Scientist: The target is an HPt domain-containing protein from Thiothrix lacustris: MSNKMFAAMGAVAMQIGEKETIELFQFALPIVIERQHALEQHLRAKEWAEFKQFAHKSIGSVRIYGSERLEVLLRQAHDIDNDGVDLLAYQQELSKEFEAVIDGIREWLAAH

The starting antibody Fv, numbered sequentially along each chain, is: VH: QVQLKQSDAELVKPGASVKISCKASGYTLTNSSLHWVKQKPEQGLDWIGYIYFYDGKTKYNEKFKDKVTLTADKSSSTASMHLNSLTSEDSAVYFCKRWDEPYFYWGQGTTLTVSS VL: DILMTQSHKFMSTSVGDRVSITCKASQDIIDLLAWYQQKPGRSPKVLIYSADYRDTGVPDRFTGSGSGTDFTLTISNVQSEDLTDYFCQQLLSVHFTFGVGTKLELK

Modelled complex:
Amino acid sequence: MSNKMFAAMGAVAMQIGEKETIELFQFALPIVIERQHALEQHLRAKEWAEFKQFAHKSIGSVRIYGSERLEVLLRQAHDIDNDGVDLLAYQQELSKEFEAVIDGIREWLAAH
Amino acid sequence: QVQLKQSDAELVKPGASVKISCKASGYTLTNSSLHWVKQKPEQGLDWIGYIYFYDGKTKYNEKFKDKVTLTADKSSSTASMHLNSLTSEDSAVYFCKRWDEPYFYWGQGTTLTVSS
Amino acid sequence: DILMTQSHKFMSTSVGDRVSITCKASQDIIDLLAWYQQKPGRSPKVLIYSADYRDTGVPDRFTGSGSGTDFTLTISNVQSEDLTDYFCQQLLSVHFTFGVGTKLELK
């Protein structure tokens, strides 16, 4: 988990309280997992309209975890069907950043 | 396209129990949950809780914990909300909605009237 | 729970006007706010999510703005079909509380 992710999750706890943050992250963890799965399925199936829509809707819900790279990848979905996009590299990086967020949420919950 | 169809309006007496259902249909059924929302006349919306279809896991708003029980039947793609010990305060329209697309897929609402 | 306050339960306007509906959170909710329109006897319909992202098919006269605790739904060039109820909802803290709503009426 990056220093930025640590700081971002701590900031949520400072804003709404530790108990409330535990509840939020417990609720959100299965959502983030399902969003990763849905996005990867749309990407593999080259369902561009669905991928773009889901990625765009995911930006707000992942922002609080402090992964700047994941937010960039989700914004790049707008151009996913442009010529020259390395889909394999994009998919690998998207998976890596989602897993980093999921692991960060789990690590935060384990420490609190 | 995804659709959420709720059971018909209910007129019941105080002290009774009622079951409101919400059937999901459409394209690919995935790991999804249904949220339930209460709306009393001339009032805002109250979040009741959610249930996951896959494993039946639930979370309740504490306000409704002793009033409401949520269940789901994966084979029929139907979630149900059981309300017990009904009083006039339970008279409302109840909505189901999906959590993985929380903004878009609402059921049509089920009106519950509790009257003697 | 995070209290969502819509300061005006009723607002009067005329067709063609610009109106702004406000929503204030009791705590910082970043941008995790949605705006809904609800017509009588109907379920809510999302207009804006994540504070300022318009849903597909929503007319561009609907604009969301704000972050933190202060949020605004602006309707430019009000149409007769816009004379209905609007709710905000926070999506940061569990219970996902709603505002009580603002009813937009013909002046």
């Amino acid at each position: 988990m990056s220093n930025k992710m640590f700081a971002a999750m701590g900031a949520v706890a400072m804003q709404i309280g530790e108990k409330e943050t535990i509840e939020l992250f417990q609720f959100a963890l299965p959502i983030v997992i399902e969003r990763q799965h849905a996005l990867e399925q749309h990407l593999r199936a080259k369902e561009w309209a669905e991928f773009k829509q889901f990625a765009h809707k995911s930006i707000g819900s992942v922002r609080i975890y402090g992964s700047e790279r994941l937010e960039v990848l989700l914004r790049q979905a707008h151009d996913i069907d442009n010529d020259g996009v390395d889909l394999l590299a994009y998919q690998q990086e998207l998976s890596k950043e989602f897993e980093a967020v999921i692991d960060g949420i789990r690590e935060w919950l384990a420490a609190h | 396209q995804v659709q959420l169809k709720q059971s018909d309006a209910e007129l019941v007496k105080p002290g009774a129990s009622v079951k409101i259902s919400c059937k999901a249909s459409g394209y690919t059924l995935t790991n999804s949950s249904l949220h339930w929302v209460k709306q009393k006349p001339e009032q805002g919306l109250d979040w009741i809780g959610y249930i996951y279809f896959y494993d039946g896991k639930t979370k309740y708003n504490e306000k409704f914990k002793d009033k409401v029980t949520l269940t789901a039947d994966k084979s029929s793609s139907t979630a149900s909300m059981h309300l017990n010990s009904l009083t006039s305060e339970d008279s409302a329209v109840y909505f189901c909605k999906r959590w993985d697309e929380p903004y878009f897929y609402w059921g049509q609402g089920t009106t519950l009237t509790v009257s003697s | 729970d995070i209290l969502m306050t819509q300061s005006h339960k009723f607002m009067s306007t005329s067709v063609g006007d610009r109106v702004s509906i406000t929503c204030k959170a009791s705590q910082d909710i970043i941008d995790l706010l949605a705006w809904y329109q609800q017509k009588p006897g109907r379920s809510p319909k999302v207009l804006i999510y994540s504070a300022d992202y318009r849903d597909t098919g929503v007319p561009d006269r609907f604009t969301g703005s704000g972050s933190g605790t202060d949020f605004t739904l602006t309707i430019s060039n009000v149409q007769s079909e816009d004379l209905t109820d609007y709710f905000c909802q926070q999506l940061l803290s569990v219970h996902f509380t709603f505002g009580v709503g603002t009813k937009l009426e013909l002046k």

All structures and binding outcomes here are predictions from modelled interfaces, not measurements.

What does heavy-chain Y52I+W99D do?

Colleague: It gives a large predicted loss. In the starting design, heavy-chain Tyr52 rests against target Pro30, and heavy-chain Trp99 against target Ile31. The mutant cannot be placed reliably, so its contacts are unknown. Removing two rings and bringing a charge near these nonpolar residues may be the cost.

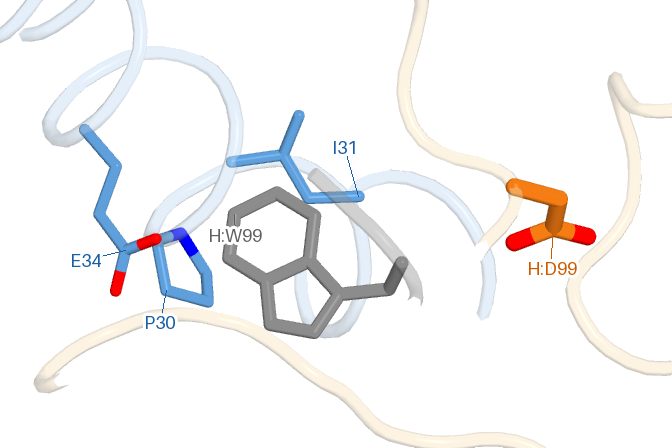
Heavy-chain W99D is overlaid on the earlier complex near target Pro30, Ile31 and Glu34, with the old side chain gray, the new orange and the target's residues blue. These views use one predicted model apiece and draw its polar contacts as dashes; some don't hold up in repeat predictions, and the text doesn't count them.

Scientist: What about heavy-chain N31A + light-chain I30L?

Colleague: That is predicted to be neutral, so the starting sequence remains the working design. Heavy-chain Ala31 keeps the asparagine's contact with target Glu34 and adds Pro30. Light-chain Ile30 grazes target Gln15 and Ile64, while leucine grazes only Ile64.

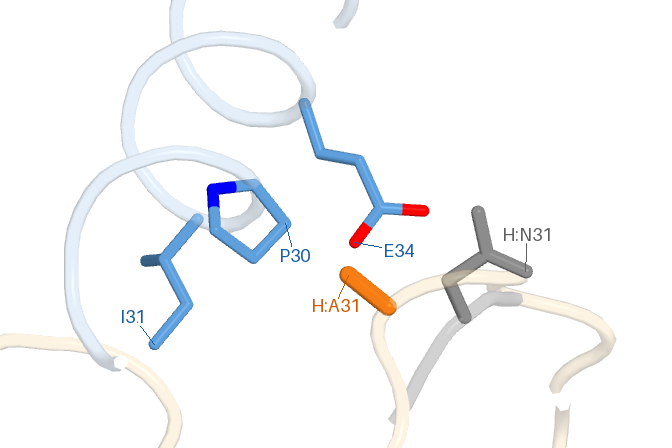
Heavy-chain N31A appears near target Pro30, Ile31 and Glu34, with the old binder overlaid on the new complex.

Scientist: And heavy-chain P102S + light-chain S93V?

Colleague: This mutant outperforms in silico and becomes the working design. In CDR-H3, Pro102 only brushes target Arg35, whereas serine lies against target Phe54 and Lys57 and hydrogen-bonds to Lys57 through its backbone. Serine has the backbone NH that proline lacks, which may help. In CDR-L3, valine turns a faint touch on target Glu20 into packing against Ile16 and Glu20. Either edit could be responsible.

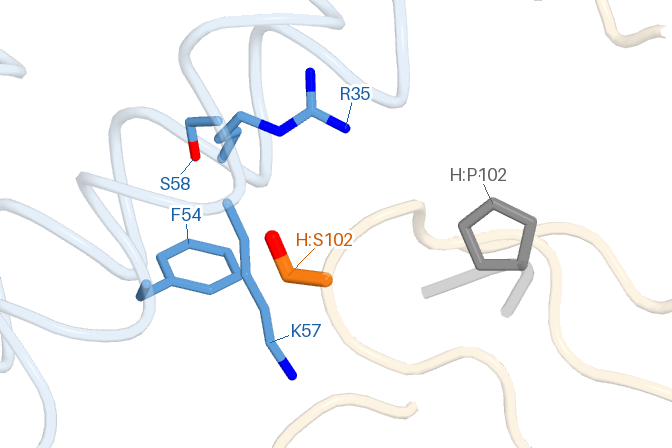
Heavy-chain P102S is shown with target Arg35, Phe54, Lys57 and Ser58.

Scientist: How does light-chain L91G+L92F fare?

Colleague: It is a far poorer predicted binder, with no dependable placement. Light-chain Leu91 skims target Leu24, and light-chain Leu92 sits against target Ile16. Glycine may loosen the loop, or phenylalanine may fit this aliphatic patch badly.

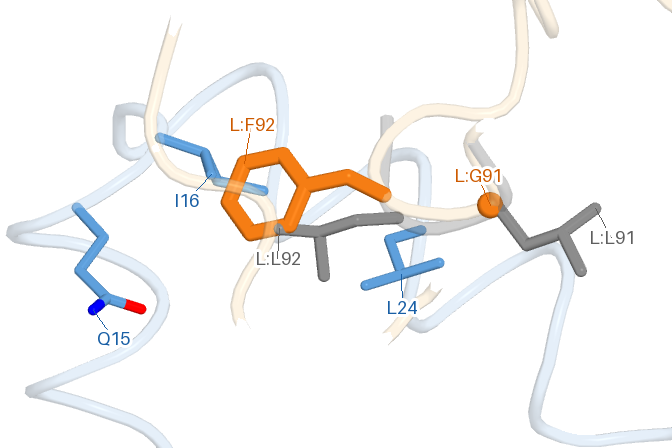
Light-chain L91G+L92F is overlaid on the earlier complex near target Gln15, Ile16 and Leu24.

Scientist: What happens with heavy-chain L29F + light-chain I30L?

Colleague: Predicted binding is about unchanged, and the pair is not kept. Heavy-chain Phe29 reaches target Glu34, where leucine has no lasting contact, but apparently gains little by it. Light-chain residue 30 brushes target Gln15 and Ile64 either way.

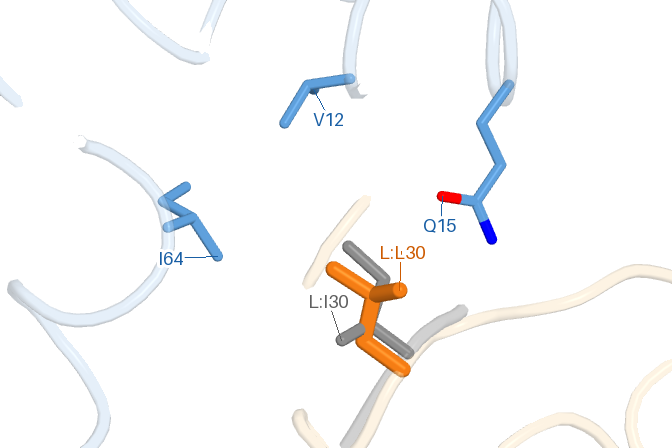
Light-chain I30L is shown with target Val12, Gln15 and Ile64.

Scientist: And heavy-chain L29F+S32T+Y103F + light-chain L32F?

Colleague: Together they give a predicted gain, and all four carry forward. Heavy-chain Phe103 keeps the tyrosine's contact with target Phe54 and adds Lys57. Light-chain Phe32 settles against target Ile64, where leucine only grazes Gly60 and Ile64. Heavy-chain residue 29 has no stable contact before or after, and heavy-chain Thr32 loses serine's faint touch on target Glu34. Better nonpolar packing is a plausible cause, though no edit is isolated.

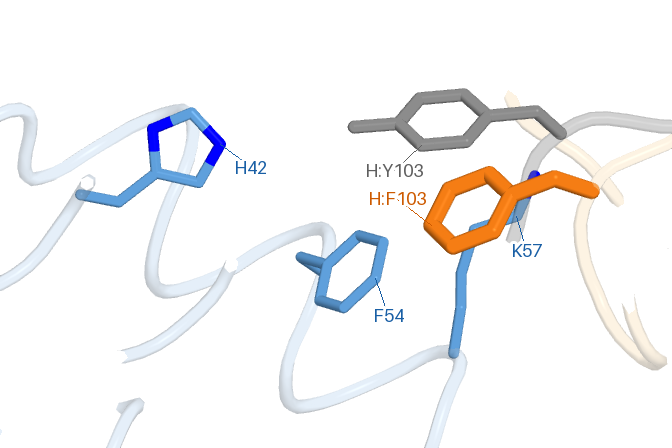
Heavy-chain Y103F is shown with target His42, Phe54 and Lys57.

Scientist: What about heavy-chain T30S + light-chain F32V?

Colleague: It underperforms badly in silico. Heavy-chain Thr30 hydrogen-bonds to target Glu34, and light-chain Phe32 covers target Ile64, but neither smaller replacement holds a contact. Valine may simply be too short. New contacts elsewhere, including light-chain Tyr53 with target Ile59 and Arg75, do not compensate.

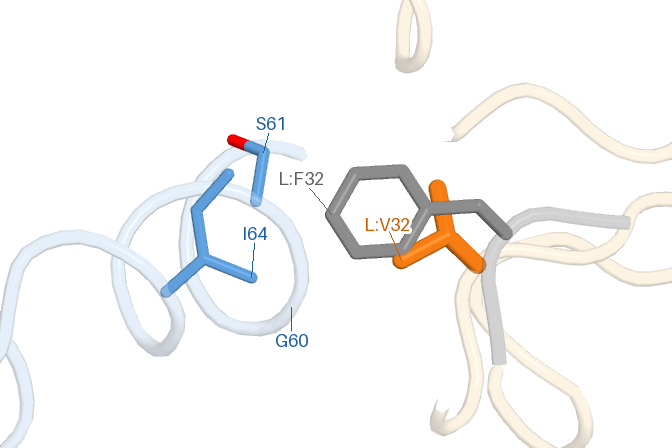
Light-chain F32V is shown with target Gly60, Ser61 and Ile64.

Scientist: How does heavy-chain E101F + light-chain I30L fare?

Colleague: It is a better predicted binder and becomes the working design. Heavy-chain Glu101 forms a salt bridge with target Arg35 and a hydrogen bond to Ser61. Phenylalanine gives up both and nestles among target Leu24, Phe27, Ala28, Ile31 and Ser61. Light-chain residue 30 meets target Gln15 either way. Since I30L also appears in two neutral mutants, filling that largely hydrophobic patch is the likelier explanation, though unproven.

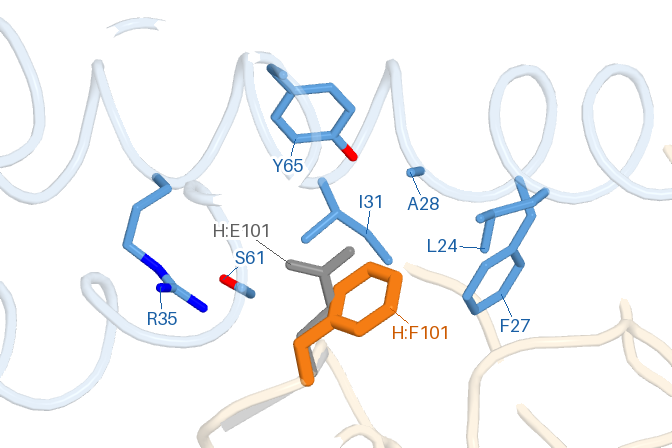
Heavy-chain E101F is shown with target Leu24, Phe27, Ala28, Ile31, Arg35, Ser61 and Tyr65.

Scientist: And heavy-chain K57R + light-chain F96Y?

Colleague: That is predicted to be strongly deleterious, leaving the binding arrangement uncertain. Heavy-chain Lys57 has no persistent target contact, while light-chain Phe96 leans on target Phe27. The added hydroxyl may be hard to accommodate there, although an effect of the arginine cannot be excluded.

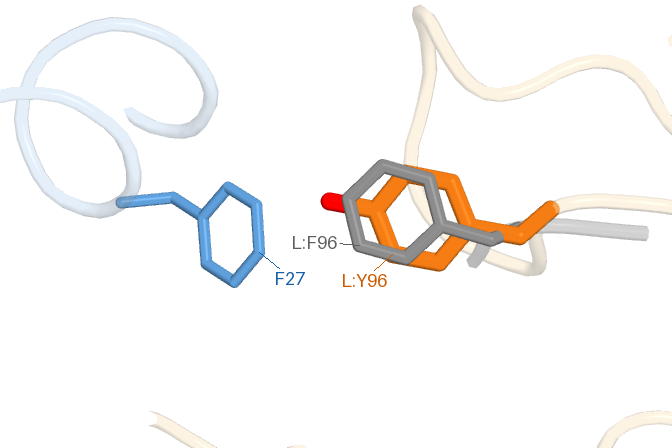
Light-chain F96Y is shown with target Phe27.

Scientist: What does heavy-chain D100L + light-chain F32D do?

Colleague: The predicted loss is large, and no trustworthy complex emerges. Heavy-chain Asp100 touches target Ile31 and holds Arg35 through a salt bridge and a backbone hydrogen bond. Leucine cannot pair with that charge. Light-chain Phe32 lies against target Ser61 and Ile64, where burying an aspartate would probably be costly.

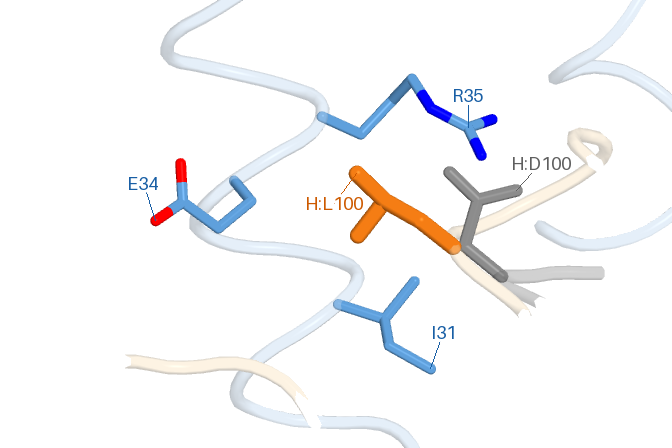
Heavy-chain D100L is overlaid on the earlier complex near target Ile31, Glu34 and Arg35.

Scientist: And heavy-chain D100P + light-chain Y53L?

Colleague: This falls far below the working design in silico, without a reliable placement. Proline removes both the charge and the backbone NH of heavy-chain Asp100, presumably weakening its hold on target Arg35. Light-chain Tyr53 rests on target His56 and hydrogen-bonds to Arg63, a bond leucine's side chain cannot make.

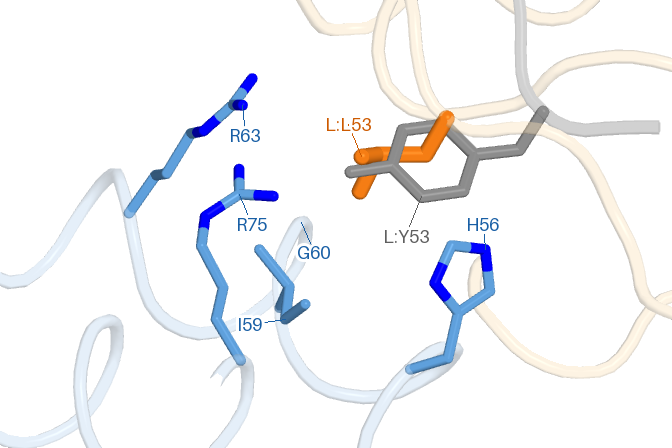
Light-chain Y53L is shown with target His56, Ile59, Gly60, Arg63 and Arg75.

Scientist: What about heavy-chain F101S + light-chain F96G?

Colleague: It underperforms in silico. Heavy-chain Ser101 abandons the ring's hydrophobic patch and merely grazes target Ser61, while light-chain Gly96 loses target Phe27. Polar contacts appear elsewhere, including a salt bridge from heavy-chain Arg98 to target Glu34, but they seem unable to replace the two rings.

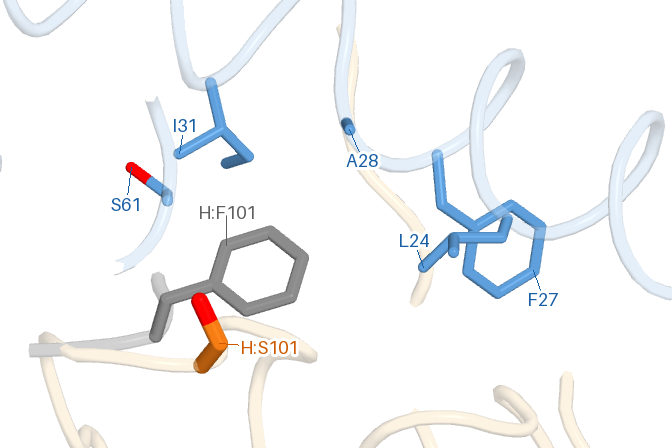
Heavy-chain F101S is shown with target Leu24, Phe27, Ala28, Ile31 and Ser61.

Scientist: How does heavy-chain K59D + light-chain Y49W fare?

Colleague: It is a much poorer predicted binder, and its contacts cannot be assigned. Heavy-chain Lys59 forms a salt bridge with target Glu23, which aspartate would be expected to repel. Light-chain Tyr49, a framework residue, lies against target Lys57, where tryptophan may be too bulky.

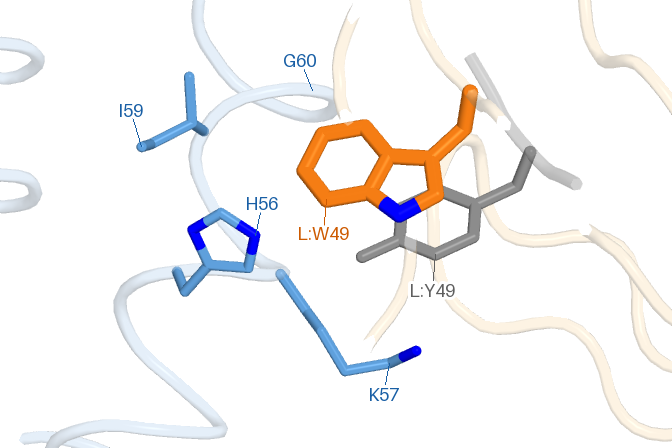
Light-chain Y49W is shown with target His56, Lys57, Ile59 and Gly60.

Scientist: What happens with heavy-chain Y52I+S102A?

Colleague: A large predicted loss follows. Heavy-chain Tyr52 contacts target Phe27 and Pro30 and hydrogen-bonds to the Phe27 backbone, and isoleucine keeps none of this. Heavy-chain Ala102 retains its packing and backbone hydrogen bond with target Lys57, but loses the bond from serine's hydroxyl to that residue's backbone. Both losses may matter.

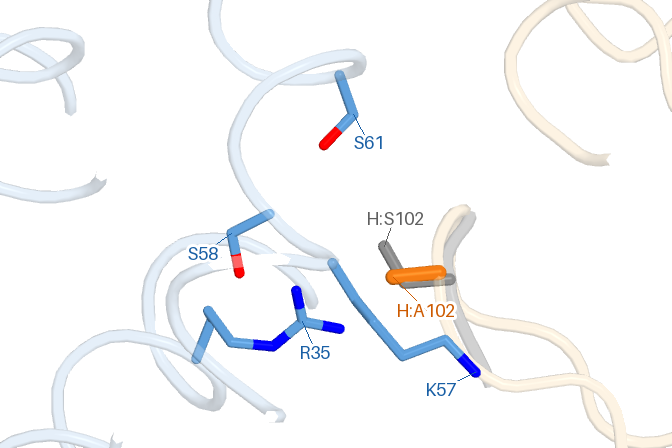
Heavy-chain S102A is shown with target Arg35, Lys57, Ser58 and Ser61.

Scientist: And heavy-chain F103Q + light-chain F96V?

Colleague: The pair is predicted to be highly deleterious, with no convincing bound structure. Heavy-chain Phe103 lies against target Arg35, Phe54 and Lys57, and light-chain Phe96 against target Phe27. Polar glutamine and short valine probably cannot reproduce those broad, flat surfaces.

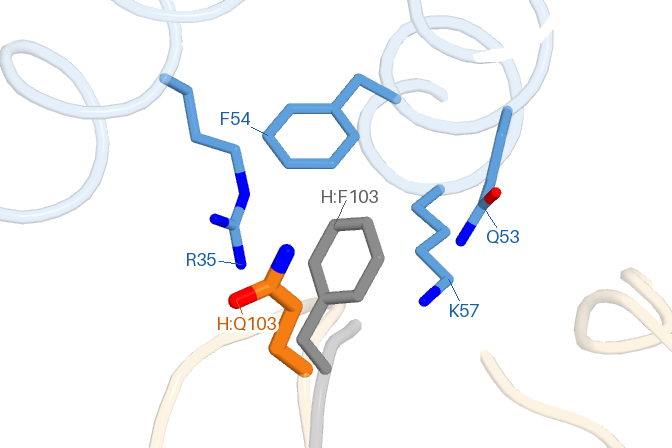
Heavy-chain F103Q is shown with target Arg35, Gln53, Phe54 and Lys57.

Scientist: What about heavy-chain S33P + light-chain D52S?

Colleague: It is predicted to be beneficial, and both edits enter the working design. In CDR-H1, Ser33 only skims target Phe27, whereas proline fits against Phe27 and Ile31. Heavy-chain Phe103 also gains target Gln53. Proline may add nonpolar surface and steady the loop. Light-chain residue 52 has no regular contact in either form, so contacts cannot explain any contribution it makes.

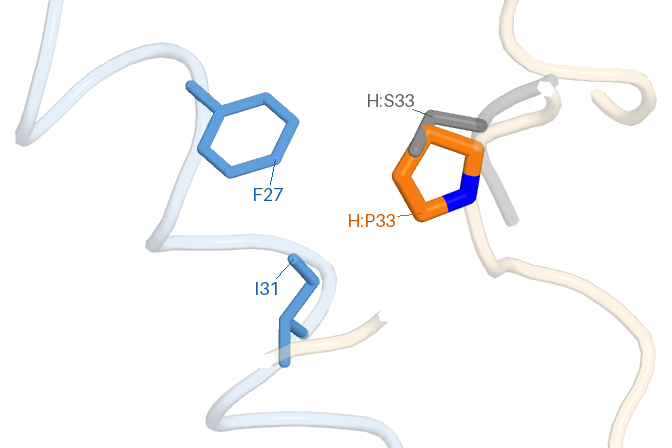
Heavy-chain S33P is shown with target Phe27 and Ile31.

Scientist: How does heavy-chain Y52Q + light-chain F96Y fare?

Colleague: It underperforms by a wide margin in silico. Heavy-chain Gln52 loses tyrosine's contact with target Pro30 and its hydrogen bond to the Phe27 backbone. Light-chain Tyr96 only brushes target Phe27, where phenylalanine sits snugly. The light chain gains contacts with target Ile16 and Leu24, but the salt bridge from heavy-chain Lys59 to target Glu23 disappears, suggesting a shifted interface.

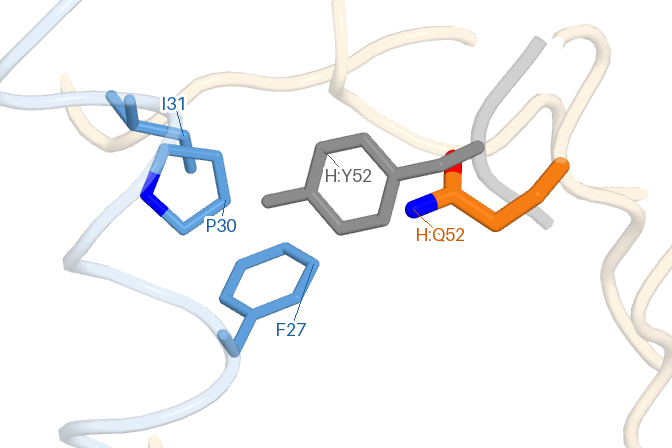
Heavy-chain Y52Q is shown with target Phe27, Pro30 and Ile31.

Scientist: And heavy-chain W99L+S102E?

Colleague: That is predicted to be neutral, so the working design stands. Heavy-chain Leu99 retains little of tryptophan's contact with target Phe27. Heavy-chain Glu102 trades serine's hydrogen bond to target Arg35 for a salt bridge and adds hydrogen bonds to Ser61, while losing the side-chain bond to the Lys57 backbone. These gains and losses may cancel.

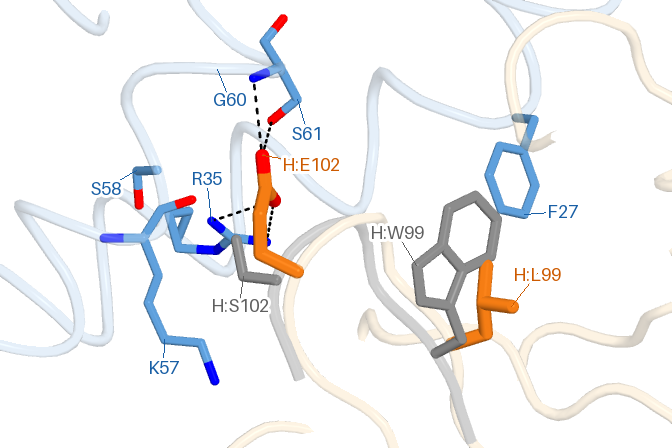
Heavy-chain W99L+S102E is shown with target Phe27, Arg35, Lys57, Ser58, Gly60 and Ser61.

Scientist: Which design is best overall?

Colleague: The one carrying heavy-chain L29F+S32T+S33P+E101F+P102S+Y103F and light-chain I30L+L32F+D52S+S93V. It is a far better predicted binder than the start, with a confidently modelled interface. Its sequence is: VH: QVQLKQSDAELVKPGASVKISCKASGYTFTNTPLHWVKQKPEQGLDWIGYIYFYDGKTKYNEKFKDKVTLTADKSSSTASMHLNSLTSEDSAVYFCKRWDFSFFYWGQGTTLTVSS VL: DILMTQSHKFMSTSVGDRVSITCKASQDILDFLAWYQQKPGRSPKVLIYSASYRDTGVPDRFTGSGSGTDFTLTISNVQSEDLTDYFCQQLLVVHFTFGVGTKLELK

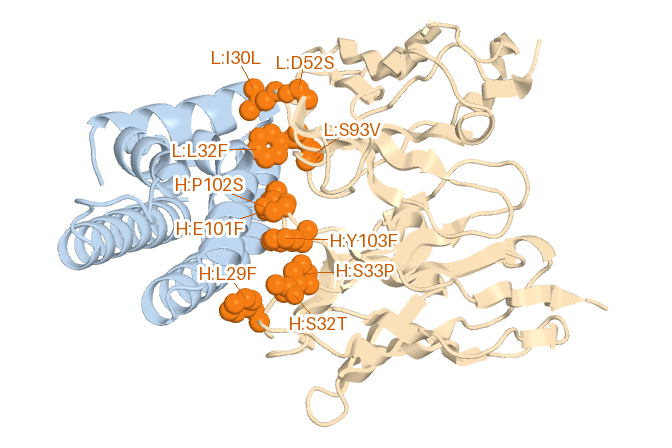
The whole final complex shows the target in pale blue and the binder in pale orange, with side chains that differ from the start as orange spheres.

Scientist: What does this target want from a binder?

Colleague: The predictions favor nonpolar cover over the helical surface around target Phe27 and Ile31, supplied by heavy-chain Phe101 and Pro33 and light-chain Phe96. Heavy-chain His35, Tyr50 and Trp99 also surround target Phe27, while heavy-chain Tyr52 offers a ring for target Pro30 and a hydroxyl for the nearby backbone. They also favor phenylalanine at heavy-chain 103 against target Phe54 and Lys57, phenylalanine at light-chain 32 against target Ile64, and aliphatic residues at light-chain 92 and 93 beside target Ile16.

Around that core, they favor matched polar partners: heavy-chain Asp100 with target Arg35, heavy-chain Lys59 with target Glu23, and light-chain Tyr53 with target Arg63. Heavy-chain 102 suits a hydrogen-bonding residue, either serine or, alongside W99L, glutamate.

Because the edits come in groups, these preferences remain inferences. The predictions argue against removing those salt bridges, putting aspartate against nonpolar patches, or replacing the contacting rings with smaller residues, although heavy-chain Leu99 is tolerated beside Glu102. Even tyrosine at light-chain 96 appears only in much poorer predicted binders.